Editing a nanobody against catabolite repression HPr

The target is the catabolite repression HPr protein from Eubacteriales: MISREMEIKIPSGLDPSTIALFIQIASQYDSSVYVEVKNKKVNAKSIMGMMTLGVPAGGKINVIAKGDDETKAIEHIGKYLNNDLAH

The starting binder is a 122-residue nanobody: QVQLVESGGGVVQAGGSLRLSCAASGSLSGYNVLAWYRQAPGNVRRLVAAIITSRNSLNYEDSVRGRFTISRDNAENTVSLQMNSLKPEDTAIYYCNVTKVDLERFTISDSWGQGTQVTVSS

Predicted starting complex, target first:
Amino acid sequence: MISREMEIKIPSGLDPSTIALFIQIASQYDSSVYVEVKNKKVNAKSIMGMMTLGVPAGGKINVIAKGDDETKAIEHIGKYLNNDLAH
Amino acid sequence: QVQLVESGGGVVQAGGSLRLSCAASGSLSGYNVLAWYRQAPGNVRRLVAAIITSRNSLNYEDSVRGRFTISRDNAENTVSLQMNSLKPEDTAIYYCNVTKVDLERFTISDSWGQGTQVTVSS
């Protein structure tokens, strides 16, 4: 199980469209993936859960992955949130 | 839901280029993510490139960044992937995907094409 704090460097923060791609990225991995912010912990593969977070650009979230591919899941999500994949 | 048909795959030598095209049966307006995935033999399907339509933001897998370009044509209802400087490790079946988010039902729905084979020989 890996847990890592990440800053949202995507300029729009976690709006509906950026959440949609987040979920697609997380869903590529067999590991369970959760996002935790303040007192909320939601399934990263769930649109309903993810839409409750409302995290702006510069906000911080804790991402938790557990499974055989947990390291790859965390690395991919980290690059996305760091805006490393966008141009 | 729209139907998607990929074309433009084929066999090419390393260093070569291909342009993949994904034709949609209807309007792509209202879709949140337009994407290309690929699946190499014995592997799971992985994201290659995506357009986040609300912001027209482009996203690429690290191994293709600088070599591949995703684009869309709203008038033709197409999504394209220009693939330059191809390597043998780019060999895969390439799939087009479009994703719609329904905020009233809190659901995500996908449409997939049947795929087009890209083979890069050394």

The site is largely helical. It includes a target stretch from P16 to Q28, the hydrophobic residues I47, M48 and M51, and K79 and Y80. Loop residues S12, D15 and Y29 and the tail from D84 to H87 complete it. The nanobody meets this surface with all three CDRs and part of its framework. Numbering runs sequentially along each chain and follows no antibody scheme.

Every structure and every change in binding described here is a computed prediction, with no measurement to confirm it. Each step edits the parent sequence, meaning the best design so far, and is compared with it.

Step 1. S54W, in CDR2, ranks far worse. The binder's serine hydrogen-bonds to target S17, whereas the tryptophan variant cannot be placed reliably on the target. A broad, rigid ring may fit poorly here, though there are no new contacts to confirm this. The parent sequence stays.

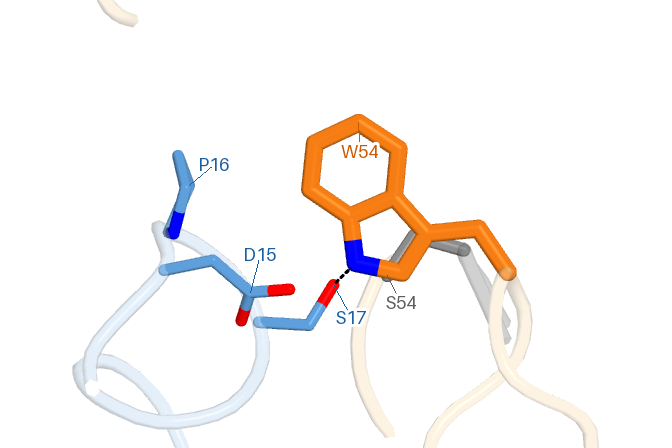
S54W beside target D15, P16 and S17, with the old side chain gray, the new one orange and target residues blue. Here and below, any dashes link polar atoms that lie close in one sampled model; the discussion ignores those that don't recur across predictions.

Step 2. The CDR3 pair T99I and F106L ranks worse and is dropped. Binder T99 touches and hydrogen-bonds to target Q24, while binder F106 rests against target M48. The edits remove a hydroxyl and an aromatic ring, but with the variant's position uncertain, neither can be singled out.

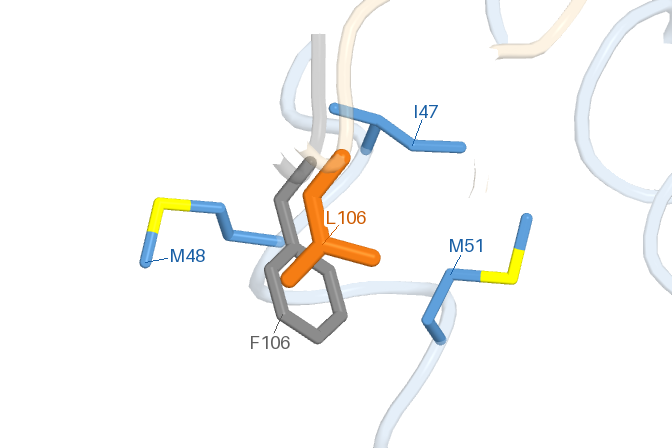
F106L near target I47, M48 and M51.

Step 3. I108V, also in CDR3, is predicted to be strongly deleterious and is discarded. The binder's isoleucine lies against target I23 and I47. Valine is one carbon shorter and may leave this hydrophobic patch underfilled, an inference only, since no dependable model of the complex emerges.

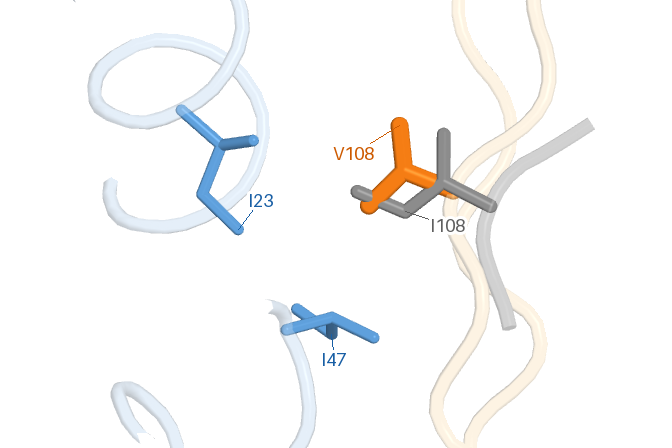
I108V near target I23 and I47.

Step 4. With F106L and I108A, the modelled interaction gets weaker. Both edits shrink side chains that cover the hydrophobic surface of target I23, I47 and M48. Lost packing is a plausible cause, but the binding arrangement is again unresolved and the two effects cannot be separated. The parent sequence is unchanged.

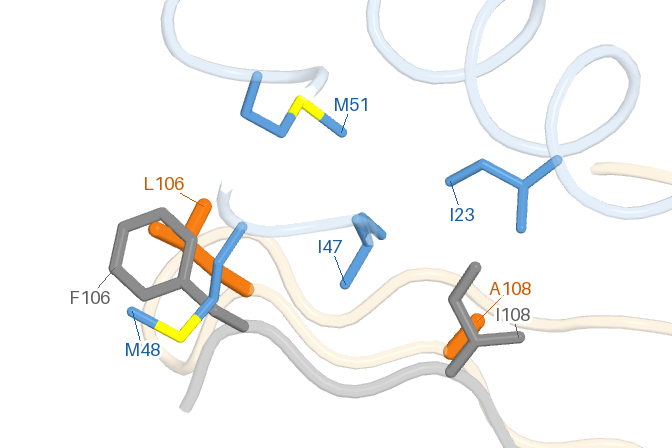
F106L and I108A with target I23, I47, M48 and M51.

Step 5. K100R and I108L together rank far better and give the new parent sequence. Binder position 100 has no lasting contact with the target as either lysine or arginine. Leucine at 108 keeps target I23 and I47 and also reaches A20. Elsewhere, the binder's framework Y37 gains a hydrogen bond to target Q24, and its L103 loses touch with target M51. Leucine branches farther from the backbone than isoleucine and may suit the patch better, although the gain belongs to the pair.

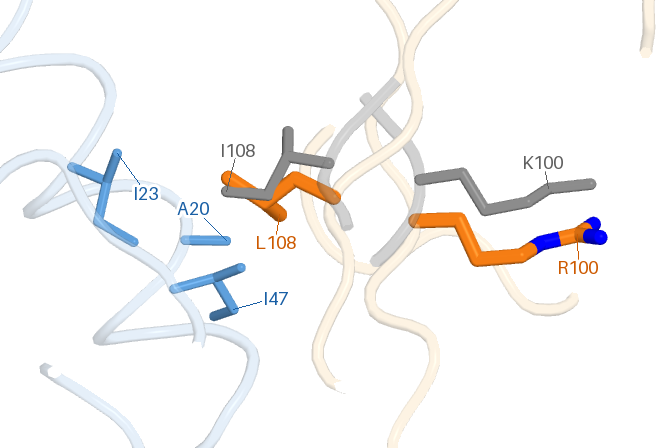
I108L and K100R, with target A20, I23 and I47.

Step 6. T107S, in CDR3, ranks much worse and is left behind. Threonine and serine both only graze target I47, so the contacts do not explain the drop. Threonine's branched side chain might help hold the loop's shape between binder F106 and L108.

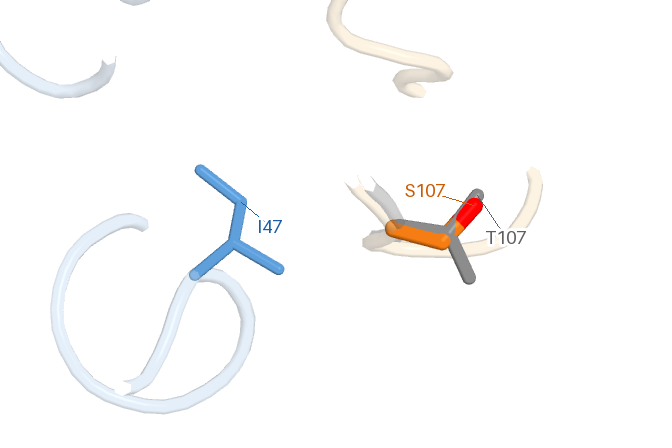
T107S beside target I47.

Step 7. N59S, in CDR2, makes the modelled interaction much weaker. The binder's asparagine sits against target L21 and L85, while serine only brushes L21, Y80 and L85. Both residues are polar, so the likely problem is reach: serine seems too short to fill the space between helix and tail. N59 stays.

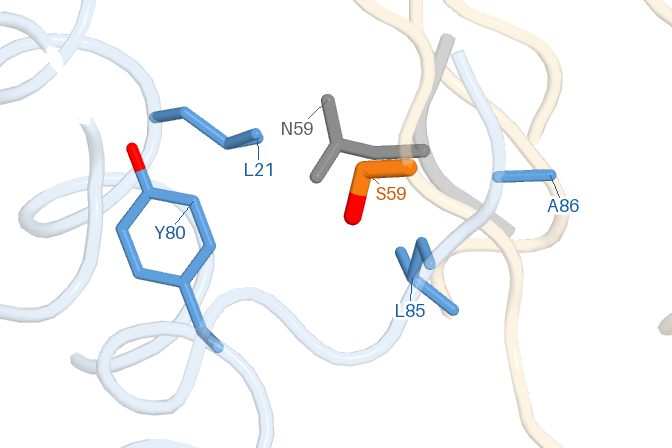
N59S among target L21, Y80, L85 and A86.

Step 8. R55Y, in CDR2, is predicted to be beneficial and joins the parent sequence. The arginine only leans on target S12, whereas tyrosine lies against both S12 and D15 and hydrogen-bonds to each. A ring carrying a hydroxyl plausibly suits this polar loop by offering surface and hydrogen bonding together. Binder I52 also picks up target T18 and leaves Y80, while the contact of binder V33 with A20 and the bond from Y37 to Q24 are lost.

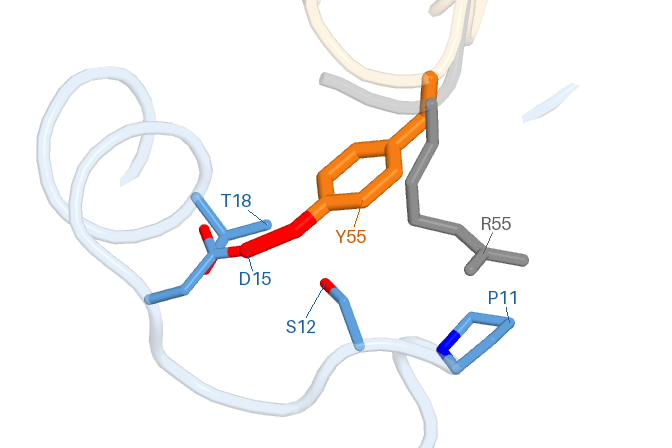
R55Y with target P11, S12, D15 and T18.

Step 9. L108A ranks far worse, so leucine is retained. Of the leucine's target partners A20, I23 and I47, alanine keeps only I47. Binder V33 regains A20, but Y55 loses its hydrogen bond to target D15. As with valine in step 3, the result suggests that this patch needs a larger aliphatic side chain.

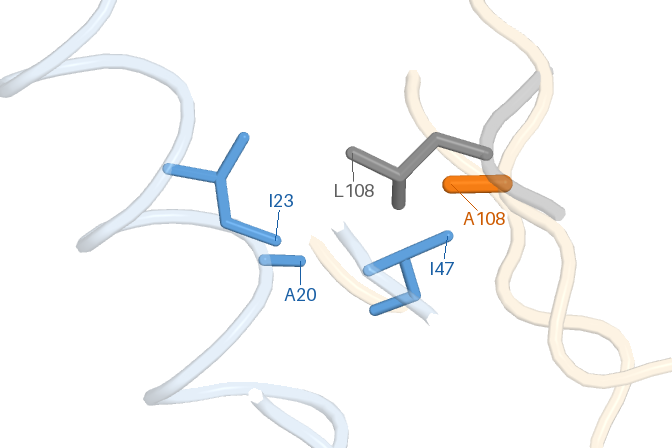
L108A facing target A20, I23 and I47.

Step 10. F106Y is predicted to be neutral. In the current parent sequence, binder F106 lies against target M48 and M51, and tyrosine does the same. The shared ring apparently provides the packing, with the hydroxyl adding no new contact. Phenylalanine remains.

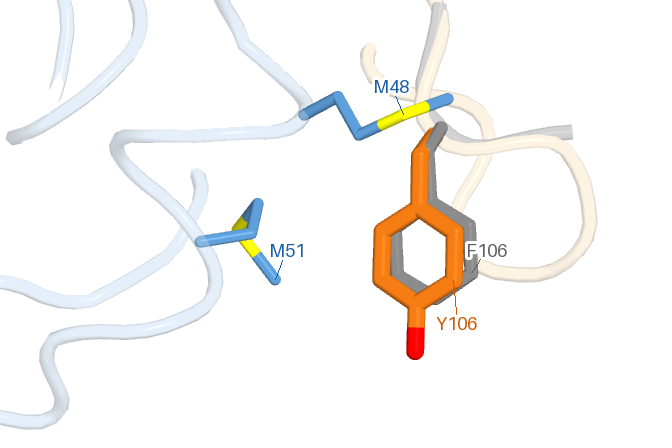
F106Y beside target M48 and M51.

Step 11. With S54R, the modelled interaction gets stronger, and the edit is carried forward. Arginine gives up the serine's hydrogen bond to target S17 and only skims that residue. Elsewhere, binder V33 contacts A20 and Y37 bonds to Q24 again, while the bonds from Y55 to S12 and from N97 to Q24 disappear. The arginine's own contacts do not account for the gain. They do suggest that the serine's bond is dispensable, and that tryptophan's trouble in step 1 is shape or rigidity more than length.

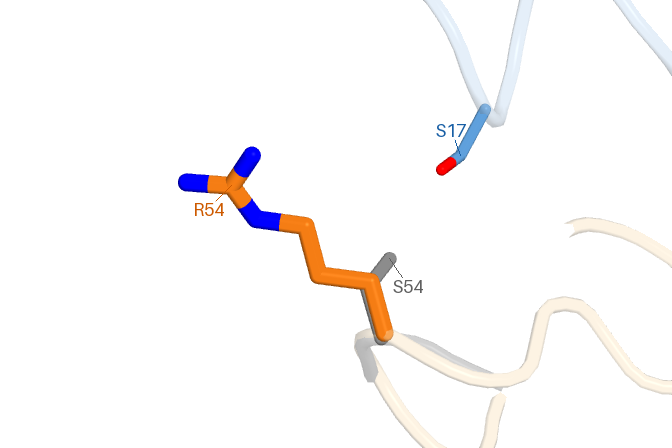
S54R next to target S17.

Step 12. The CDR2 pair A50D and Y55F is predicted to be strongly deleterious and is set aside. Binder A50 rests on target L21, and Y55 touches S12 and D15 while hydrogen-bonding to D15. The variant has no trustworthy placement. Putting a charge against a leucine could be costly, as could removing the tyrosine hydroxyl, and this step cannot tell them apart.

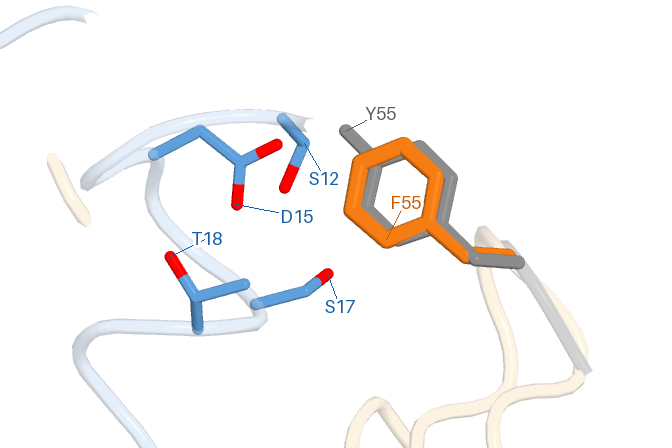
Y55F with target S12, D15, S17 and T18, the variant laid onto the earlier design's pose.

Step 13. A35Q in CDR1 with V101Y in CDR3 ranks far worse and is not kept. Binder position 35 goes from slight contact with target Q24 to a hydrogen bond with S17. Position 101 leaves P16 and I47 for A20, L21 and Q24. The whole binder shifts, and its V33, Y37 and R46 lose their contacts with target A20, Q24 and Y29, respectively. One or both larger side chains probably do not fit the original arrangement, and the new contacts do not appear to compensate.

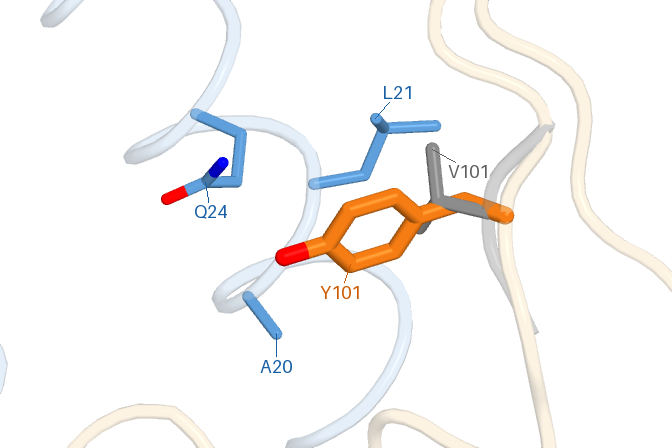
V101Y with target A20, L21 and Q24, the old binder laid onto the new pose.

Step 14. Y55R with T99V weakens the modelled interaction, and the parent sequence stands. Arginine touches and hydrogen-bonds to target S12, and replaces the tyrosine's packing and hydrogen bond at D15 with a salt bridge. Valine touches target Q24 but lacks the threonine's hydroxyl to bond with it. Binder N97 regains a bond to Q24, and V33 loses A20. Either edit could be responsible, though step 8 also favors tyrosine over arginine.

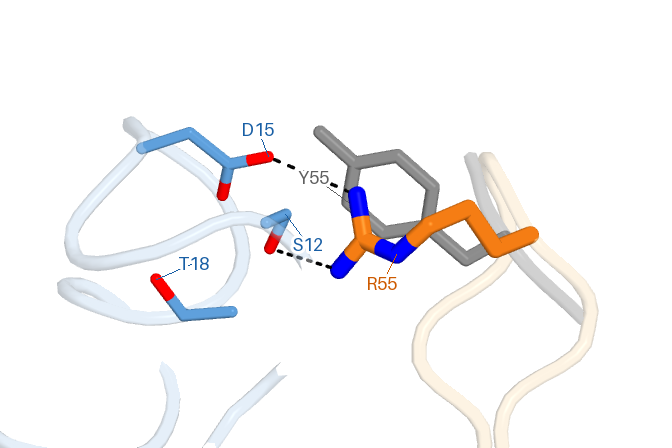
Y55R with target S12, D15 and T18.

Step 15. R105N, in CDR3, ranks about the same and is not adopted. Both side chains have only marginal contact with target M48, which may be why removing the charge matters so little.

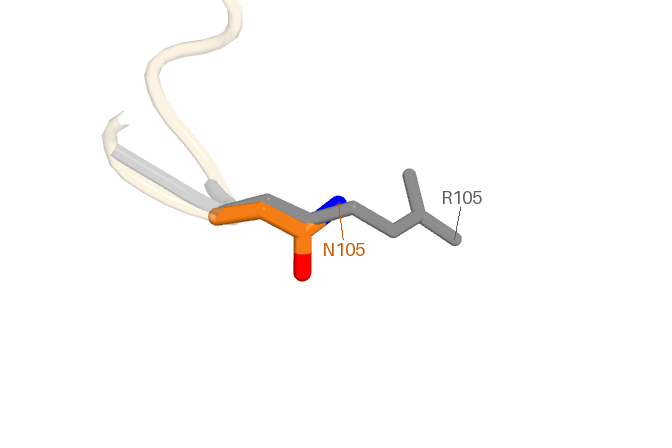
R105N, with no target residue close enough to be drawn.

Step 16. L103H, in CDR3, leaves the modelled interaction essentially unchanged. Histidine rests against target P16 just as leucine does, so this contact seems to tolerate a more polar side chain. A new hydrogen bond from binder E61 to target H76 brings no net predicted benefit, and leucine stays.

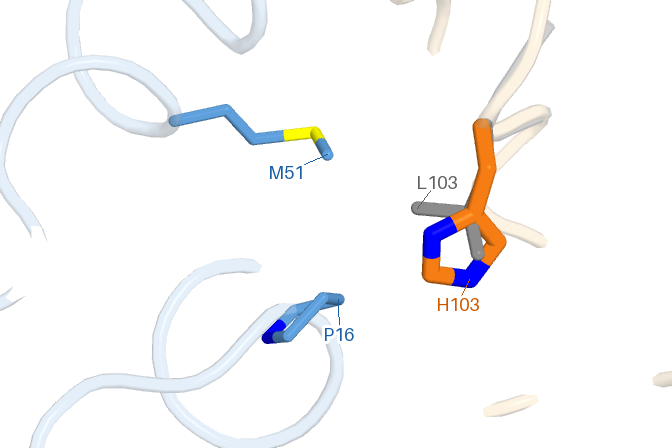
L103H near target P16 and M51.

The best design is the one from step 11, carrying S54R, R55Y, K100R and I108L. It ranks far better than the starting nanobody, and its interface is predicted with confidence.

Its sequence is: QVQLVESGGGVVQAGGSLRLSCAASGSLSGYNVLAWYRQAPGNVRRLVAAIITRYNSLNYEDSVRGRFTISRDNAENTVSLQMNSLKPEDTAIYYCNVTRVDLERFTLSDSWGQGTQVTVSS

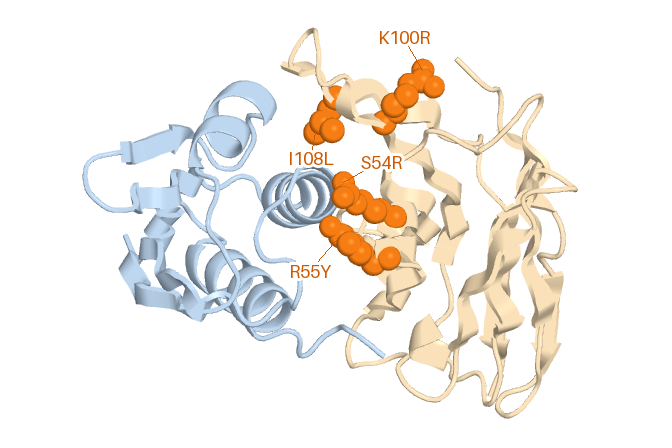
The final complex, with the target pale blue, the binder pale orange and side chains that differ from the start as orange spheres.

The predictions favor a binder that covers the target's hydrophobic surface and supplies polar partners around it. Binder position 108 needs a large aliphatic side chain against target A20, I23 and I47, with leucine appearing in the best design alongside R100. Either phenylalanine or tyrosine at 106 serves for target M48 and M51. Tyrosine at 55 is preferred to arginine for target S12 and D15, and asparagine at 59 to serine for L21 and L85. Arginine at 54 and threonine at 107 are favored for reasons their contacts leave unclear, while 103 and 105 tolerate the polar replacements tried.

The model also keeps binder Y37 and T99 bonded to target Q24, D62 paired with K79, and L58, Y60 and R65 bonded to the backbone of the target's tail, though none of these is tested alone. The predictions argue against shortening 59 or 108, serine at 107 and tryptophan at 54. On the weaker evidence of paired edits, they also discourage a charge at 50, removing the hydroxyl at 99, and enlarging 35 and 101 together.